# Mutating a helical minibinder against an SKP1-family protein

A phenylalanine projects from a helix of the target, an SKP1 component POZ domain-containing protein from Ochrophyta, amid a largely nonpolar surface edged with charged residues. The starting design, a 65-residue minibinder, lays three helices across this site. All structures and binding effects here are computed predictions, and experiments might tell a different story.

Target sequence: MLHPNLQVSKEGDDFPVDIDVARMSELVKGMLDEDNDDDEDTEIPLPNVKAAVLRKVIEFCQHHKGEPMTEIEKPLKSARMGEVVQKWYADFVNVEQVLLFELILAANYMDIKPLLDLTCATVASMIKGKTPEEIRKNVQYCK

Starting binder, the initial baseline: MKLTKEEEKELRIYQANKIAEIIKKQFGLTDKEFEIAIKLFPFSVRVGHGEDYEDVLEDFLKSLQ

This is the structural model for those sequences.
Amino acid sequence: MLHPNLQVSKEGDDFPVDIDVARMSELVKGMLDEDNDDDEDTEIPLPNVKAAVLRKVIEFCQHHKGEPMTEIEKPLKSARMGEVVQKWYADFVNVEQVLLFELILAANYMDIKPLLDLTCATVASMIKGKTPEEIRKNVQYCK
Amino acid sequence: MKLTKEEEKELRIYQANKIAEIIKKQFGLTDKEFEIAIKLFPFSVRVGHGEDYEDVLEDFLKSLQ
Repeated sequence: MLHPNLQVSKEGDDFPVDIDVARMSELVKGMLDEDNDDDEDTEIPLPNVKAAVLRKVIEFCQHHKGEPMTEIEKPLKSARMGEVVQKWYADFVNVEQVLLFELILAANYMDIKPLLDLTCATVASMIKGKTPEEIRKNVQYCK
Repeated sequence: MKLTKEEEKELRIYQANKIAEIIKKQFGLTDKEFEIAIKLFPFSVRVGHGEDYEDVLEDFLKSLQ
């Protein structure tokens, strides 16, 4: 049985997370190692991450534990994310642009490389090789 | 020291521009594509800070020519 930790959002919401899932974040991993506590519920404050965003981040890390994401080739060989990563991951980033941007910032802040790669690749796929007209349609659709 | 909401918005725009640079480098964006990226991220920040979605969208679309 893994010892959970409590990730605490900007709003102060508590999210219990298994330690092996939490350690996907180098930021959280560093906090857990620095604490040197050998038992109890460790609170990990994440003041720069909104609760709604943190929930999505934890969802990503939990799924990644069971099915690691395909390494994203750079530069991208396809603008279709379903051709770049497994379907679950492509669906995970098929979200409104505001949330996608918040996920990028959270992945960078928490230092979660596969999440940062996925979200950055998604933005690249929206822009690379596209005309301004194509981008205009995509932004309006994702409202 | 606490940041005001306006200072927080400016910090997020700064962070967004840094991320656009990372994307350009890692995924090989052209200069034109990079210009779109640096306009797209502030759009998302402004909406996330409570600006009217339709007003911000109109500004972004105008910036694309």

## Candidate 1: F27D/F43Y

Binder Phe27, on helix 1, rests against target Lys74, Leu76, Cys120, Ala121 and Ala124, while Phe43, on helix 2, meets target Val139. With F27D/F43Y, predicted affinity decreases sharply, and no reliable pose emerges. Placing a carboxylate in a mostly nonpolar pocket is the likelier cause, though neither mutation is tested alone.

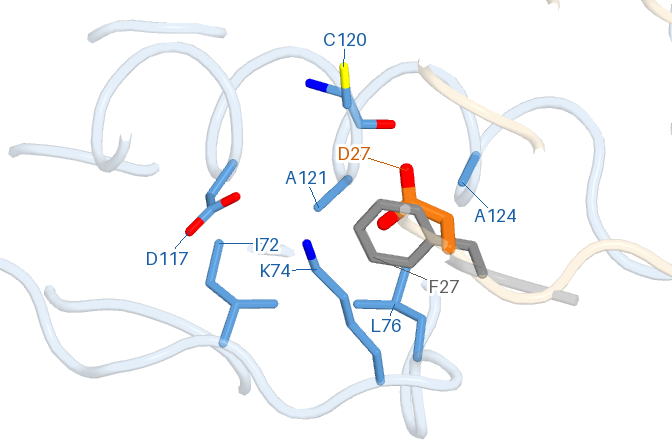
F27D, with the old side chain gray, the new one orange, and target residues including Lys74, Leu76 and Cys120 blue. Only one of the repeated predictions is pictured each time, with dashes for its possible hydrogen bonds; the discussion ignores those that don't recur across predictions.

## Candidate 2: E33L/L40Q

On binder helix 2, Glu33 lies against target Ile127 and Lys128 and hydrogen-bonds to the Gly129 backbone; binder Leu40 also touches Ile127. E33L/L40Q is a far poorer predicted binder, with no dependable placement. Leucine cannot make that hydrogen bond and glutamine adds polarity to a greasy contact, so either could be responsible.

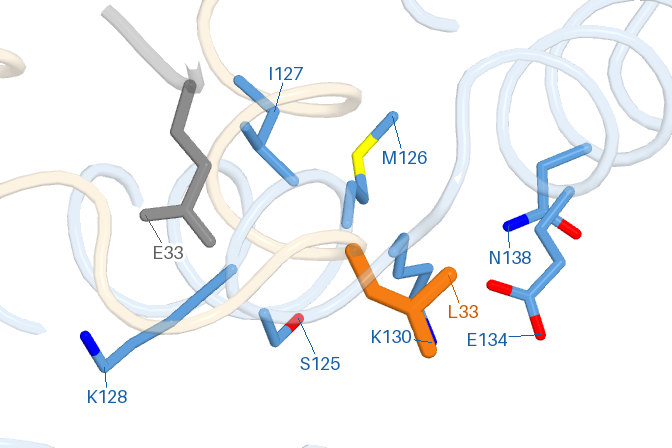
E33L, laid onto the earlier pose, near target Ile127, Lys128 and Lys130.

## Candidate 3: Q26D/S44L

Binder Gln26 only grazes target Lys74 and Asp117, and binder Ser44 sits against target Phe101. Predicted affinity increases greatly with Q26D/S44L, which becomes the baseline.

Asp26 forms a salt bridge with target Lys74, and Leu44 spreads across target Gln97, Val98 and Phe101. Charge pairing and fuller nonpolar burial may both contribute. The gain comes even as binder Arg12 trades its salt bridge with target Glu102 for a hydrogen bond to the target's Asn48 backbone.

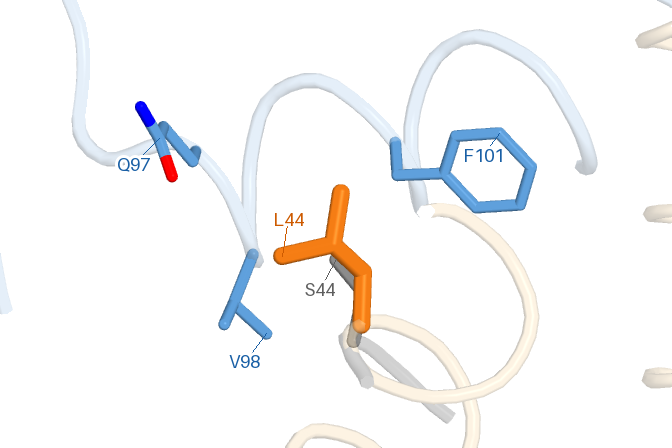
S44L beside target Gln97, Val98 and Phe101.

## Candidate 4: A37L/L44I/G48I

Along binder helix 2, Ala37 brushes target Ile127, Leu44 covers target Gln97, Val98 and Phe101, and the Gly48 backbone hydrogen-bonds to target Lys50. A37L/L44I/G48I makes a poorer predicted binder. Ile48 reaches target Val98, Phe101 and Glu102, but the Lys50 bond disappears, Ile44 misses Gln97, and Leu37 hardly engages. The added packing apparently fails to repay the losses.

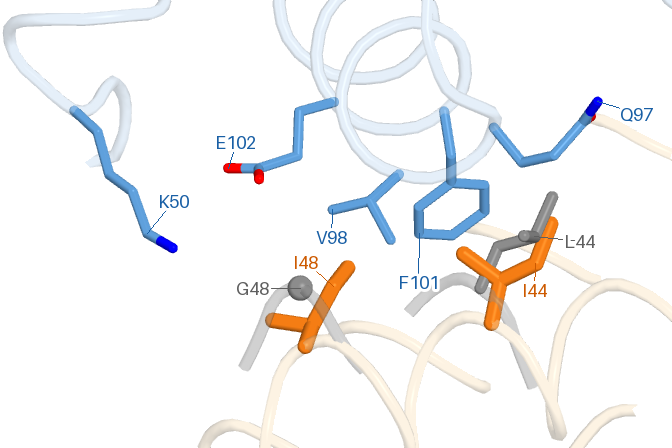
L44I and G48I with target Lys50, Gln97, Val98, Phe101 and Glu102.

## Candidate 5: E8D/I23F

On binder helix 1, Glu8 forms a salt bridge with target Lys10, and Ile23 nestles among target Cys120, Val123 and Ala124. E8D/I23F brings a large decrease in predicted affinity and leaves the pose uncertain. The ring may be too bulky for this spot, and the shorter acid may reach the lysine less easily.

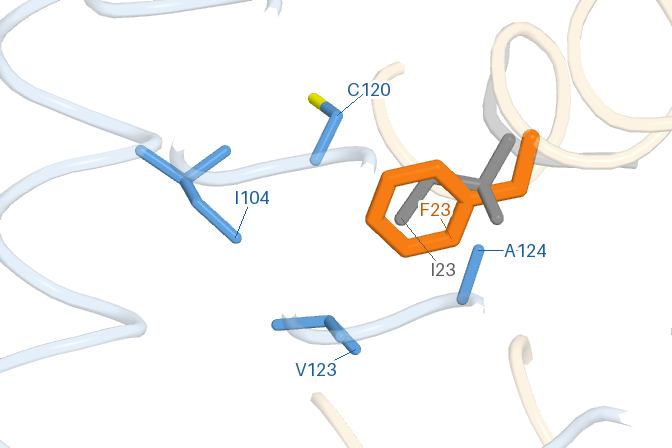
I23F among target Ile104, Cys120, Val123 and Ala124.

## Candidate 6: I36D/G48D/L61Q

Binder Ile36 contacts target Pro132 and Ile135, Gly48 bonds to target Lys50, and Leu61, on helix 3, leans on target Arg136 and Gln140. I36D/G48D/L61Q is a much poorer predicted binder, lacking a credible pose. Stripping water from Asp36 beside nonpolar side chains is one plausible cost.

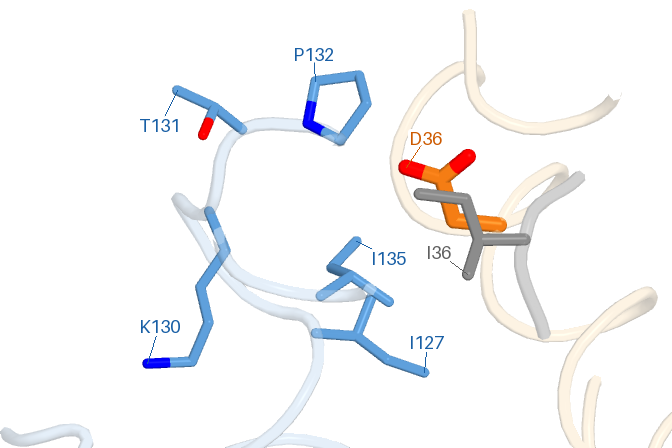
I36D near target Ile127, Pro132 and Ile135.

## Candidate 7: E33Y/H49Y/L57K

Binder Glu33 bonds to the target's Gly129 backbone, whereas binder His49 has no lasting contact and Leu57 only skims target Val139. Predicted affinity decreases steeply for E33Y/H49Y/L57K, and the binder cannot be placed with confidence. As in candidate 2, losing Glu33 may matter, but other mutations again accompany it.

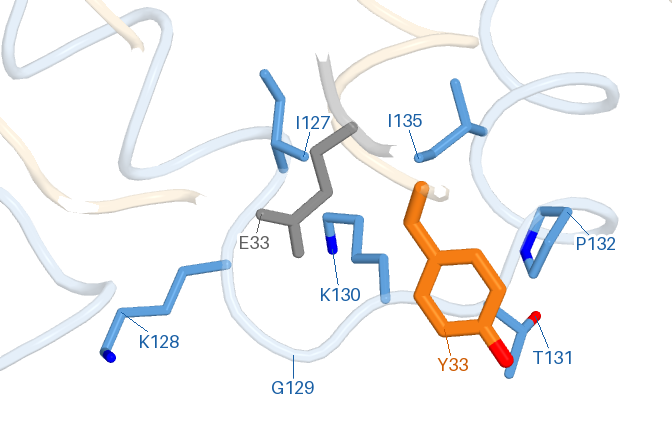
E33Y beside target Ile127, Lys128 and Gly129.

## Candidate 8: R12L/V45W

Binder Arg12 hydrogen-bonds to the target's Asn48 backbone, and binder Val45 touches target Phe101. R12L/V45W yields a far poorer predicted binder. Leu12 now meets Phe101, but Trp45 scarcely does, binder Ala16 and Ile19 leave that ring, and binder Glu8 loses its salt bridge. Tryptophan's bulk may disturb the fit around Phe101.

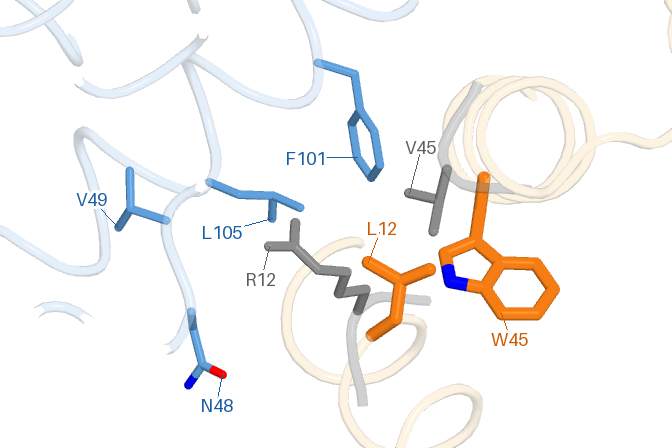
R12L and V45W with target Asn48, Phe101 and Leu105.

## Candidate 9: R12A/A16V/L61I

Binder Arg12 bonds to target Asn48, Ala16 abuts target Phe101, and Leu61 lies along target Arg136 and Gln140. With R12A/A16V/L61I, predicted affinity decreases. Ala12 grazes target Leu105, Val16 settles against that leucine, and Ile61 keeps only Arg136. Binder Ile19 and Val45 also lose Phe101, suggesting that looser packing around the ring contributes.

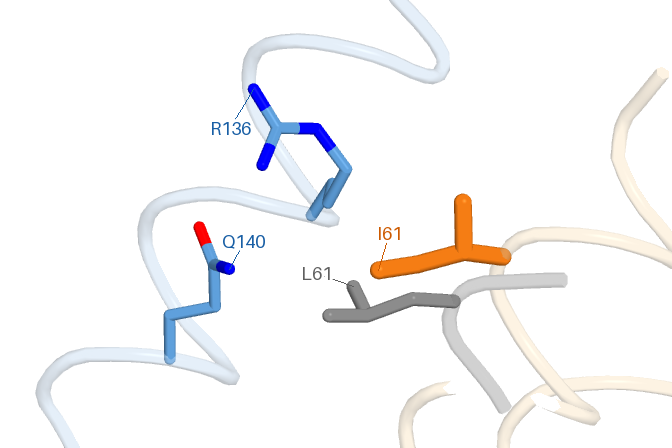
L61I beside target Arg136 and Gln140.

## Candidate 10: L40F/V45A/V56A

Binder Leu40 contacts target Ile127 and Val45 contacts target Phe101, while Val56, on binder helix 3, has no regular target partner. L40F/V45A/V56A is a better predicted binder and becomes the baseline, retaining Q26D/S44L.

Phe40 lies against target Val139, Ala45 still touches Phe101, and binder Arg12 regains its salt bridge with target Glu102. Redistributing bulk along helix 2 may seat it more comfortably, though no single mutation can take the credit.

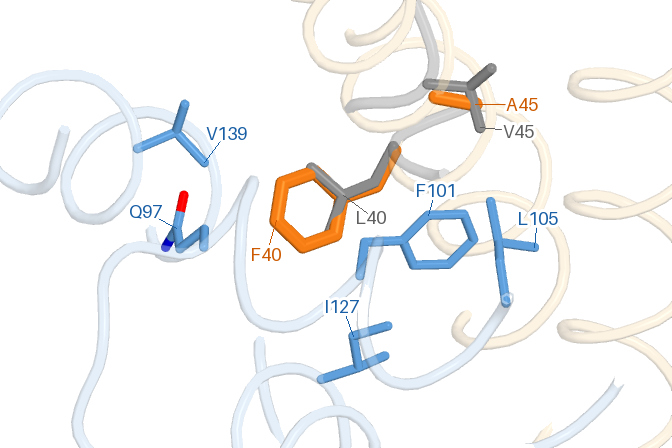
L40F and V45A with target Phe101, Ile127 and Val139.

## Candidate 11: K2E/F34K

Neither binder Lys2, near the N terminus, nor Phe34, on helix 2, consistently touches the target. Predicted affinity decreases greatly with K2E/F34K. The new residues also stay clear, yet binder Glu8 and Arg12 lose their salt bridges and Ala16 leaves target Phe101. Direct contacts do not explain this; altered packing within the binder is one possibility.

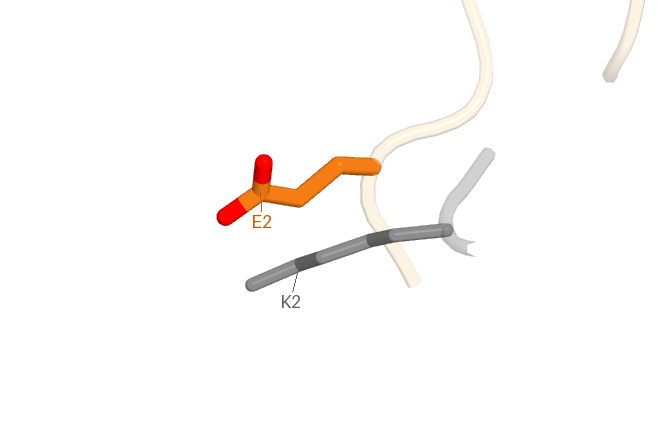
K2E, with the old binder laid onto the new pose and no target residue near enough to draw.

## Candidate 12: H49N/K62E

Binder His49, on helix 2, and Lys62, on helix 3, lack stable target contacts. H49N/K62E leaves predicted affinity about the same and is not carried forward. Asn49 merely brushes target Lys10 and Glu102, and Glu62 remains unengaged, which probably explains the indifference.

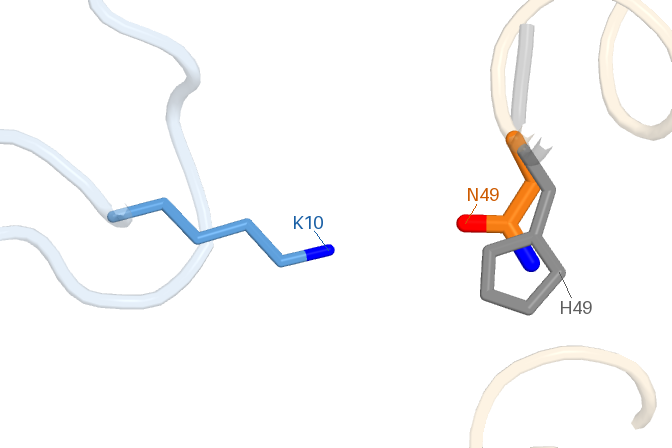
H49N near target Lys10.

## Candidate 13: I36T/G48L

Binder Ile36 rests on target Pro132 and Ile135, and Gly48 makes its backbone bond to target Lys50. I36T/G48L is a poorer predicted binder. Thr36 shifts to target Ile127, while Leu48 exchanges the Lys50 bond for contact with target Val98, Phe101 and Glu102. Binder Arg12 loses its salt bridge and approaches the like-charged target Lys10, which may add to the penalty.

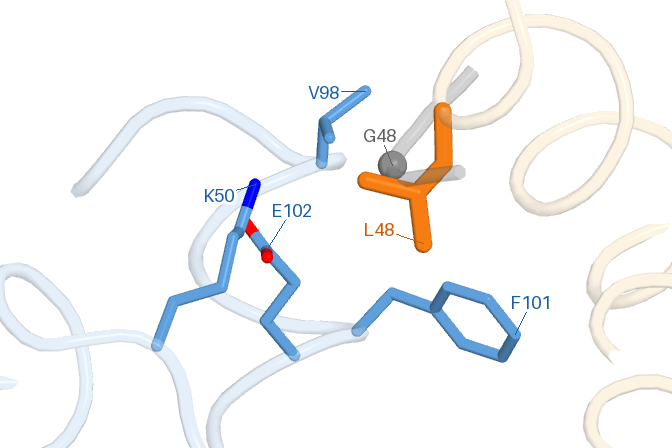
G48L with target Lys50, Val98, Phe101 and Glu102.

## Candidate 14: I36T/I38V/G48L

I36T/I38V/G48L repeats the previous mutations, facing target Pro132, Ile135 and Lys50, and adds one at binder Ile38, which has no steady target partner. Against the baseline, predicted affinity decreases sharply. Thr36 and Leu48 make the same contacts as in candidate 13, but binder Glu8 now loses its salt bridge along with Arg12. Val38 stays off the target, so its apparent extra cost is presumably indirect.

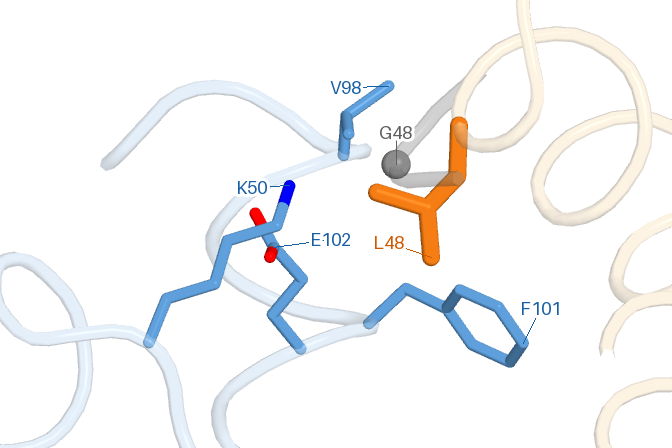
G48L in this candidate, beside target Lys50, Val98, Phe101 and Glu102.

## Candidate 15: E21K/I38V

Binder Glu21, on helix 1, and Ile38 make no persistent contact with the target. Predicted affinity is essentially unchanged by E21K/I38V, and the baseline stands. Both new residues remain outside the interface, although binder Ile19 loses target Phe101. The effect of I38V thus seems to depend on the mutations around it.

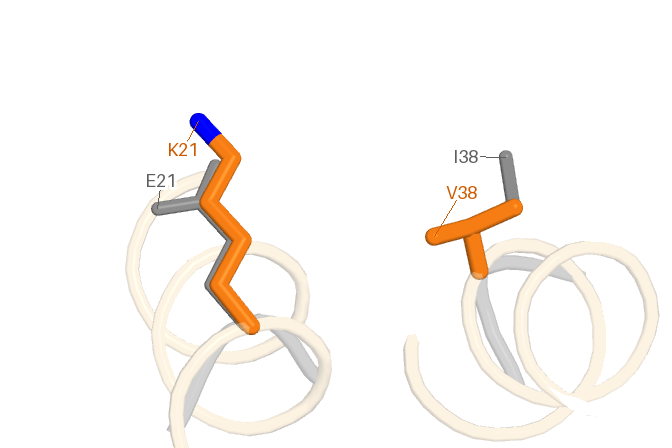
E21K and I38V, with no target residue close enough to show.

## Candidate 16: Y14E/A45I/G48N

Binder Tyr14 has no lasting target contact, Ala45 touches target Phe101, and Gly48 bonds to target Lys50. Y14E/A45I/G48N gives a poorer predicted binder. Ile45 keeps Phe101, and Asn48 meets target Val98 and hydrogen-bonds to Glu102 in place of Lys50. Binder Ile19, Ile36 and Phe41 each lose some packing, so the larger side chains may be nudging the helices out of position.

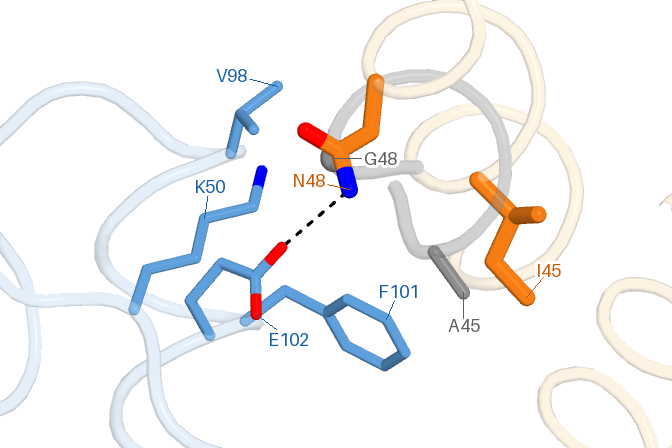
G48N and A45I with target Lys50, Val98, Phe101 and Glu102.

## The resulting design

Candidate 10 is the best overall. It carries Q26D/L40F/S44L/V45A/V56A and is a far better predicted binder than the start.

Final sequence: MKLTKEEEKELRIYQANKIAEIIKKDFGLTDKEFEIAIKFFPFLARVGHGEDYEDALEDFLKSLQ

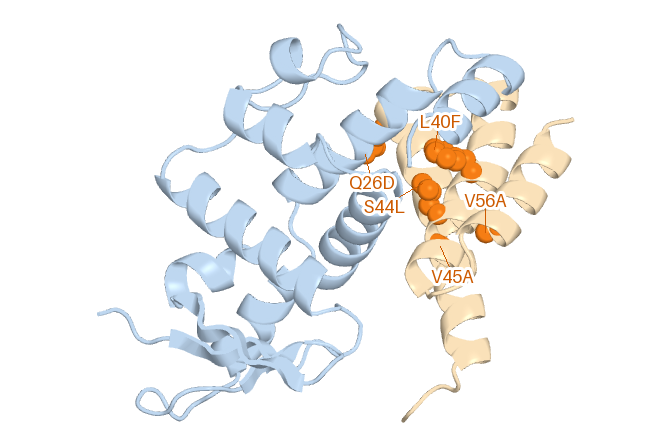
The final complex, with the target pale blue, the binder pale orange, and side chains that differ from the start as orange spheres.

## What this target wants

The predictions favor a close nonpolar fit around target Phe101, supplied by binder Ile19, Phe41 and Leu44, with small alanines at 16 and 45. Binder Ile23 and aromatic Phe27 cover the patch around target Cys120 and Ala124. Hydrophobic binder Ile36, Phe40, Phe43, Phe60 and Leu61 cover the target stretch from Pro132 to Gln140.

At the rim, the predictions favor complementary charges: binder Glu8, Arg12 and Asp26 opposite target Lys10, Glu102 and Lys74, respectively. They also favor keeping the hydrogen bonds from binder Glu33 to target Gly129 and from binder Gly48 to target Lys50.

Because mutations come in groups, the cautions are inferences. The predictions argue against polar replacements at binder positions 27, 36 and 40, large rings at 23 and 45, and any side chain at 48, where every replacement tried accompanies lower predicted affinity. Even positions away from the target cannot be assumed free to change, as K2E/F34K suggests.